# Mutating a helical minibinder against bacterial thioredoxin

The target was bacterial thioredoxin, a small protein that reduces disulfide bonds using a pair of cysteines. The site comprised a short helix and the loops around it, offering hydrophobic side chains, exposed backbone groups and several positive charges.

Target sequence: MLELTKDNFEKEVTKSEGLVVVDFWSESCDRCLEIMPDVKELAENYSDSAKFAKLDIKGNRRLAIGQKVLGLPSIVFYKDGEKVEHLSGEDLEIEDIENTLNEMI

Starting binder, 90 residues: GSALRALFRELGLSDRVYRLFLRILDVVAREGDEESAREYLEDVKEEAIRWLREQSEEEIERNAKAFYGPEGLRESDEEVEERWRRVLSQ

In silico complex, binder last:
């Protein structure tokens, strides 16, 4: 998965065409770490349909807040640079992400 | 400032929740300057309040630890509030 920072977010997400799925996470977020392997598997399975990326909010919290990411885990869907869906919460399951993804392909 | 605190009270949000919201402001200010932090937060204020209203206080506290980590929680709530009181009183 592509690693995002405040330096490449605009190029890779908000000025990128197509479907981009961003996994906002931190090392202090146990649920984020728990689901990350499943998100990576989704990224591989859907590599032809969407660009998956991850953003470690450590050092990028201002960017995350500006994207209205106030809680973790957060999986945010962008289409042609616009935020179109935001899934969040400790009860977030990989099935929720995949179902949302399939609605947008 | 005082309008934001009044809004939180109008929405039935506790002083504890208000102080946790001030930590969002603090993170933004630490990665920029206080003026741009105020502007930035005004852009996301409605979503932040909606999110806070949807969570229990325990969920908000758990998320604060996950989002800000130990380093982001070193200062007491009183220290963070005092810093923002000064800025918001301008």
């Amino acid at each position: 998965m592509l690693e995002l920072t405040k330096d490449n977010f605009e190029k890779e997400v908000t000025k990128s065409e197509g479907l981009v799925v961003v996994d906002f996470w931190s090392e202090s977020c146990d649920r984020c770490l728990e689901i990350m392997p499943d998100v990576k598997e989704l990224a591989e399975n859907y590599s032809d349909s969407a660009k998956f990326a991850k953003l470690d909010i450590k050092g990028n919290r201002r960017l995350a807040i500006g994207q209205k990411v106030l809680g973790l885990p957060s999986i945010v869907f962008y289409k042609d640079g616009e935020k179109v869906e935001h899934l969040s919460g400790e009860d977030l399951e990989i099935e929720d992400i995949e179902n949302t993804l399939n609605e947008m392909i | 400032g005082s309008a934001l605190r009044a809004l939180f009270r109008e929405l039935g949000l506790s002083d504890r929740v208000y102080r946790l919201f001030l930590r969002i402001l603090d993170v933004v200010a630490r990665e920029g300057d206080e003026e741009s932090a105020r502007e930035y937060l005004e852009d996301v204020k409605e979503e932040a309040i909606r999110w806070l209203r949807e969570q229990s206080e325990e969920e908000i506290e758990r998320n604060a630890k996950a989002f800000y980590g130990p380093e982001g929680l070193r200062e007491s709530d009183e220290e963070v509030e005092e810093r923002w009181r000064r800025v918001l009183s301008q």

A structure prediction model supplied every structure and the assessment of every sequence change, so nothing here was measured.

The starting binder met the target with three helices. Helix 2 lay against target Arg61, Arg62 and Ile65, while helix 3 ran from target Arg62 past Lys68 to Leu70 and Gly71. Helix 4 reached the loops carrying target Ser26, Leu72 and Glu90. Both chains had an arginine at position 62, and the two should not be confused. Each variant was made from the best design so far and compared with it.

1. The first variant changed alanine 66 to glycine and phenylalanine 67 to threonine, both in helix 4. Binder Ala66 had touched target Cys29 and hydrogen-bonded through its backbone to Ser26. Binder Phe67 had sat in a pocket formed by target Ile57, Arg61, Ile65, Val69, Leu70 and Leu72. The modelled interface deteriorated, and the starting design was retained. No reliable binding pose emerged. Threonine was probably too small and polar for the pocket, and glycine may have loosened the helix, but the effects could not be separated.

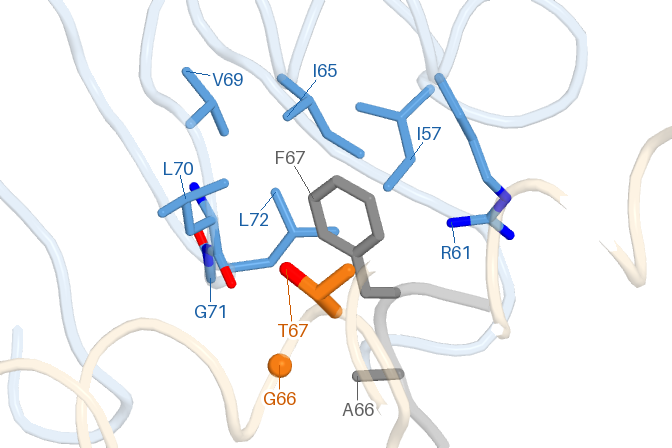
Phenylalanine 67 to threonine and alanine 66 to glycine near target Ile57, Ile65 and Leu72, with old side chains gray, new ones orange and target residues blue. Throughout, dashed lines are the polar contacts of just the one model drawn; the description keeps to bonds found in a majority of the models.

2. Aspartate 33 was mutated to glycine in a binder loop, where it had made no lasting contact with the target. The modelled interface was essentially unchanged, and the mutation was not kept. Glycine also stayed clear of the target, which probably explained the indifference. Elsewhere, binder Tyr40 gained contact with target Ile65, and binder Val28 lost its backbone hydrogen bond to target Arg62.

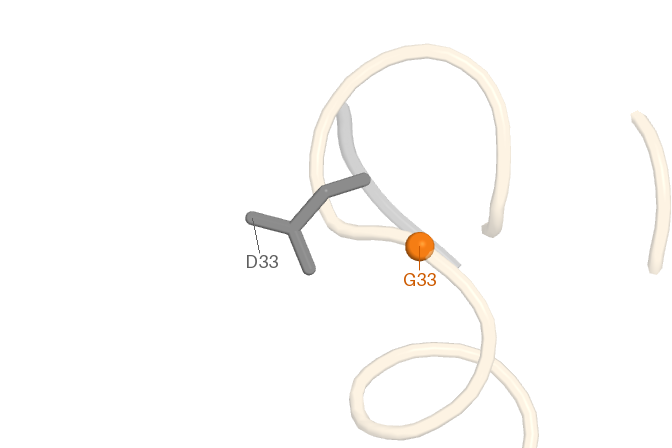
Aspartate 33 to glycine, with no target residue near enough to be drawn.

3. In binder helix 4, arginine 62 was changed to lysine and alanine 66 to tryptophan. The arginine had formed a salt bridge with target Glu90, and the alanine had rested against target Cys29. This pair made the modelled interface deteriorate, and the binder could not be placed with confidence. Tryptophan may have been too bulky beside the cysteine, or the shorter lysine may have paired less well with the glutamate.

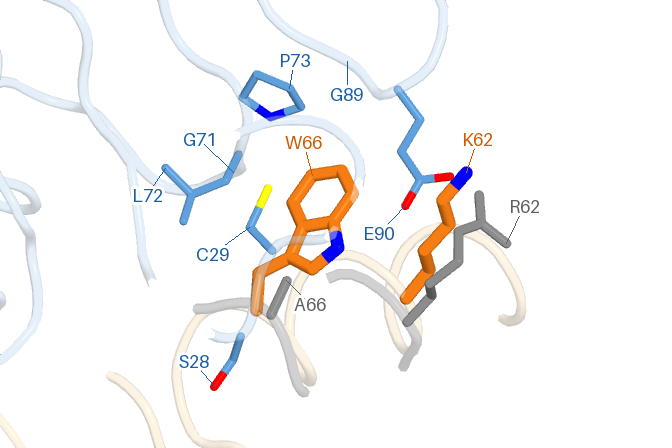
Alanine 66 to tryptophan and arginine 62 to lysine, laid onto the earlier design's pose, near target Ser28, Cys29 and Glu90.

4. This variant combined lysine 65 to glutamine with phenylalanine 67 to asparagine. Binder Lys65 had only grazed target Ser28, whereas Phe67 had filled the hydrophobic pocket. The modelled interface deteriorated, leaving no trustworthy pose to inspect. Replacing a buried ring with a small amide was the likelier cause, although neither mutation was tested alone.

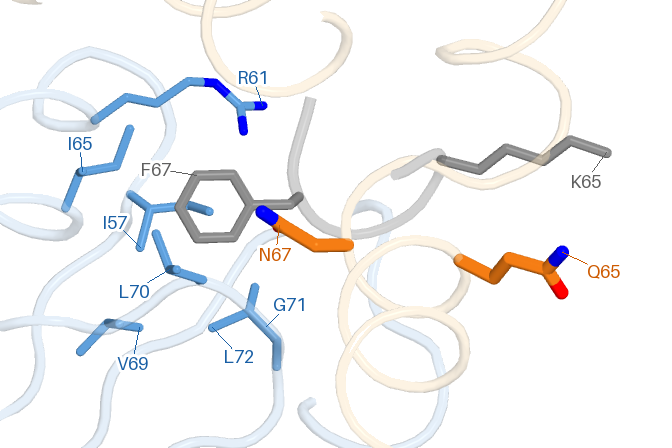
Phenylalanine 67 to asparagine and lysine 65 to glutamine, with target Ile57, Arg61, Ile65 and Leu72.

5. Tyrosine 68, at the end of binder helix 4, was mutated to aspartate. Its one steady contact had been a backbone hydrogen bond to target Arg61. The result was a deterioration of the modelled interface, with no dependable pose. The contacts did not explain this, since aspartate has the same backbone groups. The ring may have supported the binder's own fold.

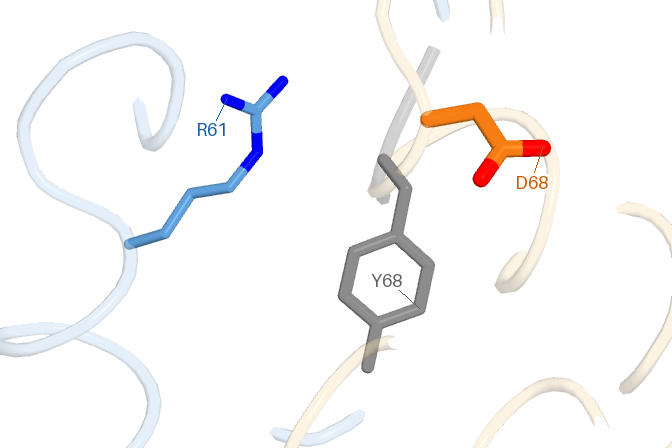
Tyrosine 68 to aspartate beside target Arg61.

6. Helix 3 received two mutations, tyrosine 40 to glutamine and valine 44 to tyrosine. Binder Tyr40 had lain against target Arg62 and Gly66, hydrogen-bonding to the arginine's backbone, and Val44 had touched target Ile65 and Lys68. The modelled interface held about level, so neither mutation was adopted. Gln40 scarcely reached target Arg62, while Tyr44 covered target Gly66 and hydrogen-bonded to its backbone. A ring gained one helical turn away may have offset the ring lost.

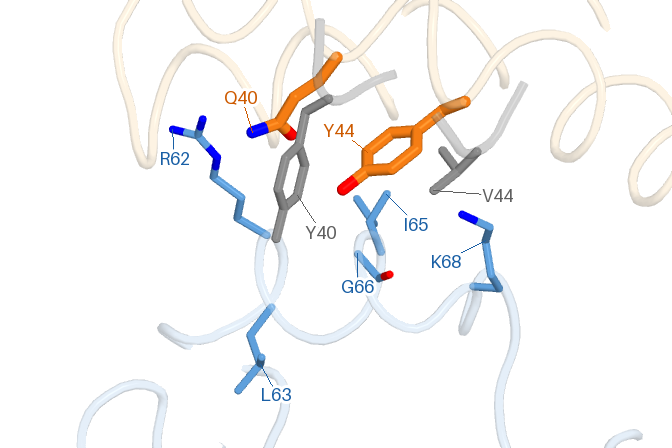
Valine 44 to tyrosine and tyrosine 40 to glutamine, facing target Arg62, Ile65, Gly66 and Lys68.

7. Valine 28 in helix 2 was changed to alanine. It had leaned on target Ile65 and made a backbone hydrogen bond to target Arg62. The modelled interface improved greatly, and this variant became the best design so far. Ala28 kept the hydrogen bond and now nestled against target Arg61 and Arg62. Binder Ala29 added a backbone hydrogen bond to target Arg62, and binder Glu31 traded its packing on that arginine for packing and a hydrogen bond at target Gly59. Binder Phe67 lost contact with target Leu72. The smaller side chain probably let helix 2 settle closer, and alanine also suits a helix better than branched valine does.

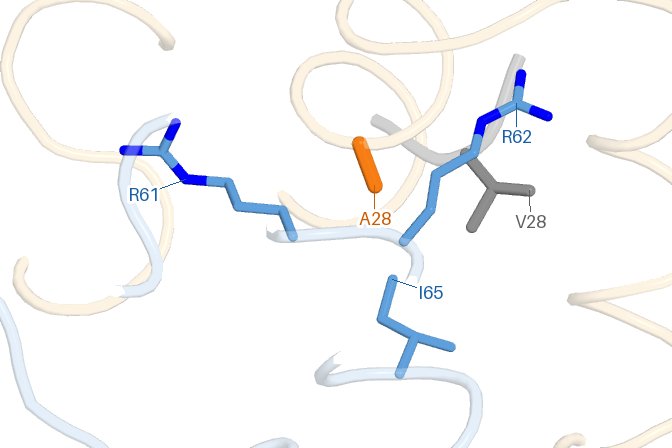
Valine 28 to alanine beside target Arg61, Arg62 and Ile65.

8. With Ala28 in place, tyrosine 40 was mutated to phenylalanine and glutamate 47 to aspartate. In helix 3, Tyr40 had contacted target Arg62 and Gly66, and Glu47 had lain against target Lys68. A large improvement in the modelled interface followed, and both mutations were carried forward. Phe40 packed against target Arg62 and Ile65, while Asp47 added a salt bridge to target Lys68. Losing the hydroxyl may have suited the nonpolar surface, and the shorter acid may have placed its charge better. This variant alone could not divide the credit.

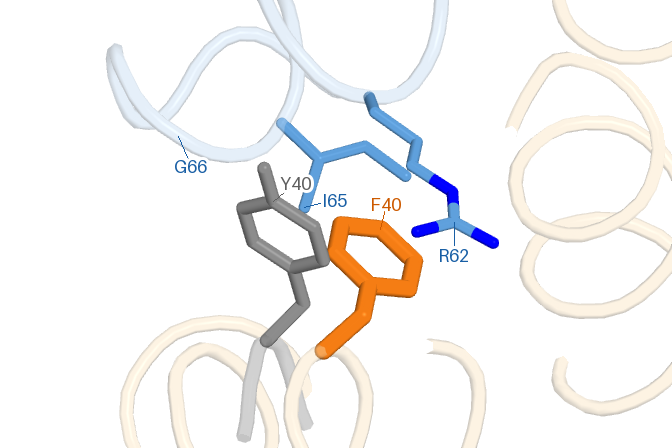
Tyrosine 40 to phenylalanine, with target Arg62, Ile65 and Gly66.

9. Phenylalanine 67 was changed to tryptophan. In the best design so far, its ring had sat among target Ile57, Arg61, Ala64, Ile65 and Leu70. The modelled interface deteriorated sharply, and phenylalanine stayed. Trp67 kept most of those neighbours, but binder Ala28 no longer packed against target Arg62. Binder Glu71 also lost its salt bridge to target Arg61 and its contact with Lys58, although binder Asn63 and Ala66 gained contacts with target Leu72. The larger ring probably fitted only by shifting the binder, suggesting that the pocket selected for size as well as hydrophobicity.

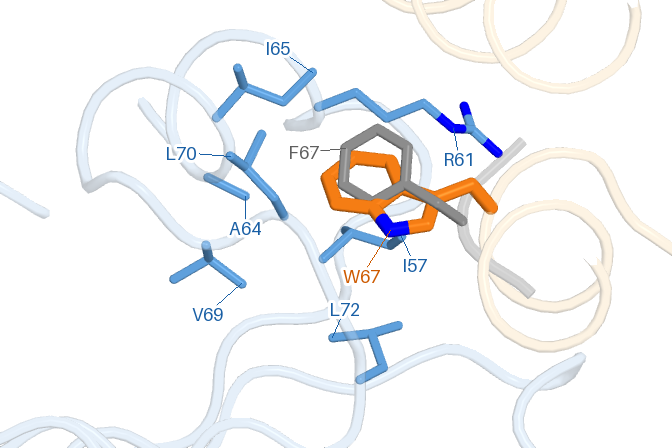
Phenylalanine 67 to tryptophan among target Ile57, Arg61, Ala64, Ile65 and Leu70.

10. Three mutations came together: serine 36 to threonine in helix 3, glutamine 55 to arginine in a loop, and arginine 85 to glutamate in helix 5. Only Ser36 had made a steady contact, a hydrogen bond to target Arg62. The modelled interface improved, and all three were kept. Thr36 preserved that bond, and the other two remained away from the target. In helix 2, Ile24 and Val27 gained packing on target Ile65, and Val27 also met target Arg62. In exchange, binder Ala28 left target Arg61, and binder Ala29 and Glu31 lost hydrogen bonds to target Arg62 and Gly59, respectively. Threonine's extra methyl group may have nudged helix 2, but the distant charge changes could also have contributed.

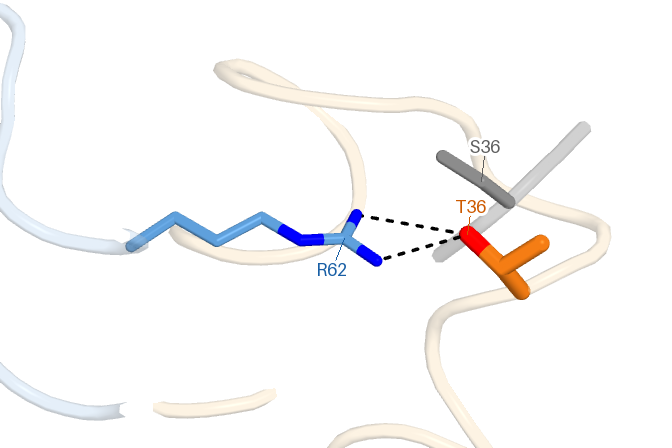
Serine 36 to threonine beside target Arg62.

11. Valine 44 to isoleucine was paired with phenylalanine 67 to glutamate. Binder Val44 had touched target Ile65, and Phe67 had occupied the pocket bordered by that same residue. The modelled interface deteriorated severely, and no convincing pose remained. Burying a charge among hydrophobic side chains is costly, so glutamate was the stronger suspect, though isoleucine's effect stayed unknown.

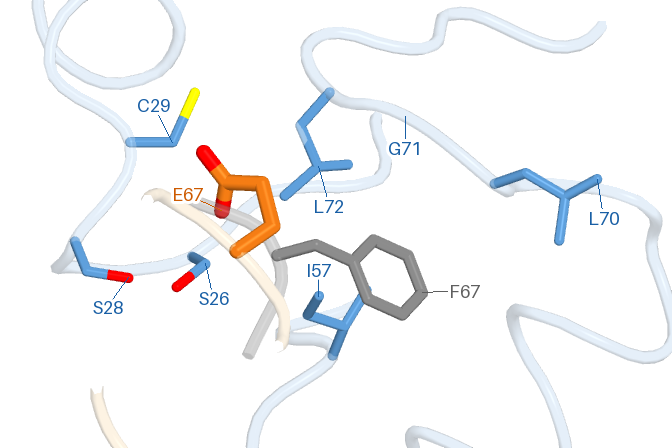
Phenylalanine 67 to glutamate, with target Cys29, Ile57, Leu70 and Leu72.

12. This variant changed aspartate 47 to tyrosine, asparagine 63 to histidine and tyrosine 68 to glutamine. Binder Asp47 had paired with target Lys68, and binder Asn63 had hydrogen-bonded to the backbone of target Leu70 and Leu72. The backbone of binder Tyr68 had bonded to target Arg61. Together the mutations caused a large deterioration of the modelled interface. Tyr47 touched target Lys68 and Leu70 and bonded to the lysine's backbone, but the salt bridge was gone. His63 lost the bond to target Leu70, while Gln68 kept the one to target Arg61. Helix 2 reversed the contact changes seen in variant 10. The missing polar interactions plausibly mattered, though no single mutation could be blamed.

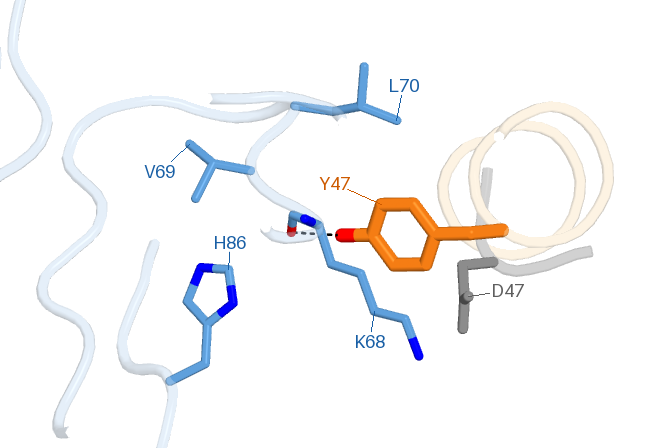
Aspartate 47 to tyrosine near target Lys68, Val69, Leu70 and His86.

13. The mutations here were phenylalanine 40 to tyrosine, tryptophan 51 to serine and proline 70 to histidine. In helix 3, Phe40 had covered target Arg62, Ile65 and Gly66, and Trp51 had lain over target Leu70 and Gly71. Pro70, in a binder loop, had just brushed target Ser28. The modelled interface deteriorated markedly, and the binder's placement became uncertain. Tyr40 had allowed a defined pose in earlier designs, so it seemed unlikely to be the sole cause. Removing the broad tryptophan ring or the loop-stiffening proline may have added to the damage.

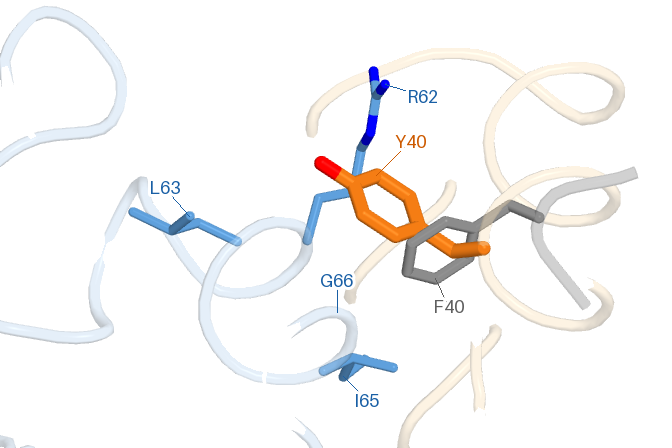
Phenylalanine 40 to tyrosine, facing target Arg62, Leu63, Ile65 and Gly66.

14. Isoleucine 24 was mutated to leucine, aspartate 43 to serine and aspartate 47 to glutamate. Binder Ile24 had contacted target Ile65, Asp43 had only skimmed target Lys68, and Asp47 had formed the salt bridge with that lysine. Despite the modest chemical changes, the modelled interface deteriorated greatly. Leu24 and Ser43 made much the same contacts as their predecessors, but Glu47 touched the lysine without forming a salt bridge. This echoed the earlier designs with Glu47 and suggested that the acid's length mattered, although the other mutations may have shared responsibility.

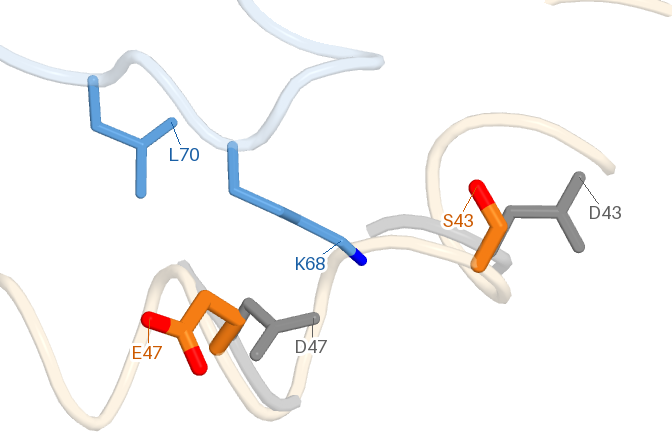
Aspartate 47 to glutamate and aspartate 43 to serine, near target Lys68 and Leu70.

15. Aspartate 47, the binder's partner for target Lys68, was changed to histidine on its own. The modelled interface deteriorated. Like tyrosine before it, His47 lay against target Lys68 and Leu70 and hydrogen-bonded to the lysine's backbone, with no salt bridge. Binder Val27 and Glu31 lost contact with target Ile65 and Asn60, respectively, and the bridge from binder Glu71 to target Arg61 disappeared. Extra local packing apparently could not replace a well-placed negative charge.

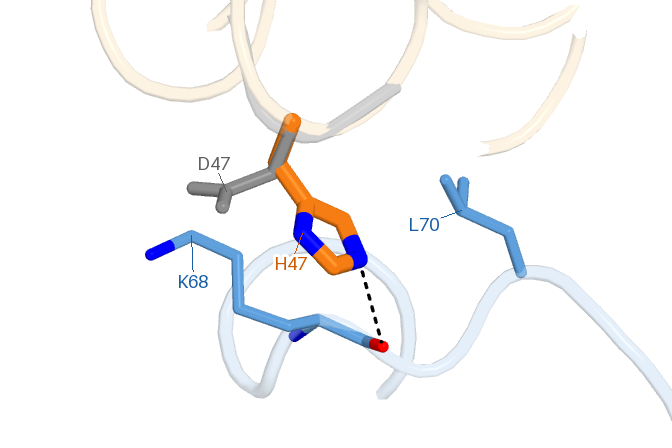
Aspartate 47 to histidine beside target Lys68 and Leu70.

16. Valine 44, which had rested on target Ile65 from helix 3, was mutated to threonine. A deterioration of the modelled interface resulted. Thr44 still touched that isoleucine, but binder Ile24 and Val27 came off it, and Val27 also left target Arg62. Binder Ala28, Ala29 and Glu31 gained contacts with target Arg61, Arg62 and Lys6, respectively. Threonine has nearly the shape of valine, so the likely cost was a hydroxyl held close to the hydrophobic cluster. The longer tyrosine in variant 6 had found a hydrogen-bond partner on the target, whereas threonine showed none.

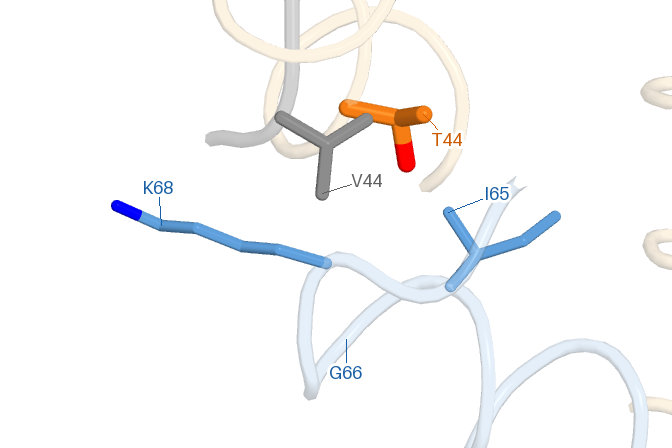
Valine 44 to threonine, with target Ile65, Gly66 and Lys68.

17. Phenylalanine 40 was changed to valine. Its ring had spanned target Arg62, Ile65 and Gly66. The modelled interface deteriorated steeply. Val40 made no lasting target contact, and binder Glu31 lost its packing on target Gly59, Asn60 and Arg61, though binder Val44 gained contact with target Lys68. Valine was probably too short to reach the target helix. Unlike variant 6, this one had no tyrosine at position 44 to make up for the missing ring.

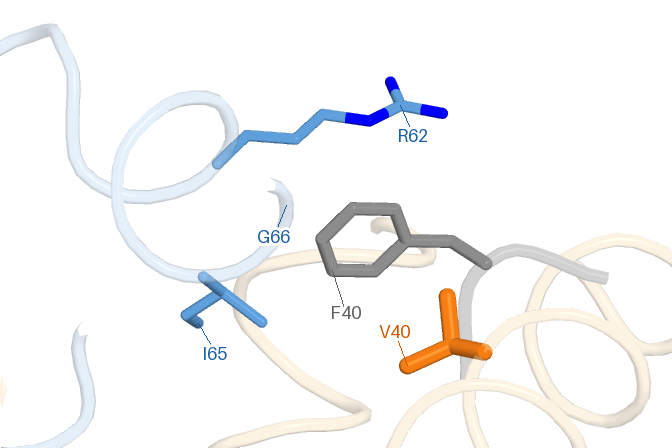
Phenylalanine 40 to valine, opposite target Arg62, Ile65 and Gly66.

The best design overall was variant 10. It carried valine 28 to alanine, serine 36 to threonine, tyrosine 40 to phenylalanine, glutamate 47 to aspartate, glutamine 55 to arginine and arginine 85 to glutamate. Its modelled interface was greatly improved over the start and was predicted with confidence.

Final sequence: GSALRALFRELGLSDRVYRLFLRILDVAAREGDEETAREFLEDVKEDAIRWLRERSEEEIERNAKAFYGPEGLRESDEEVEERWERVLSQ

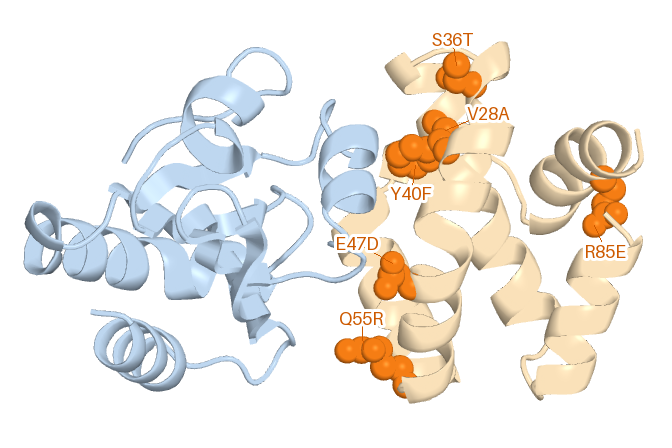
The whole final complex, with the target pale blue, the binder pale orange and the side chains that differ from the start shown as orange spheres.

Against this target, the predictions favored a closely fitted hydrophobic centre around target Ile65. Binder position 67 was best served by phenylalanine: tryptophan appeared too large, and every variant with a polar or charged replacement lost its pose, though each carried a second mutation. Phenylalanine at binder position 40 and valine at 44 extended the nonpolar surface, joined by Ile24 and Val27. At position 28, where the helices met, a small alanine gave the clearest gain from a single mutation.

Around that centre, the predictions favored precisely placed polar groups, especially a short acid at binder position 47 facing target Lys68. The best design also had Thr36 bonded to target Arg62, Asn63 bonded to the backbone of target Leu70 and Leu72, and its own Arg62 paired with target Glu90. These three positions, like binder Trp51 and Ala66, were changed only in combination, so their individual worth remained uncertain. In the binder, the predictions disfavored aspartate at 68, threonine at 44, removing the ring at 40 without compensation nearby, and giving up the salt bridge at 47, even in exchange for more packing.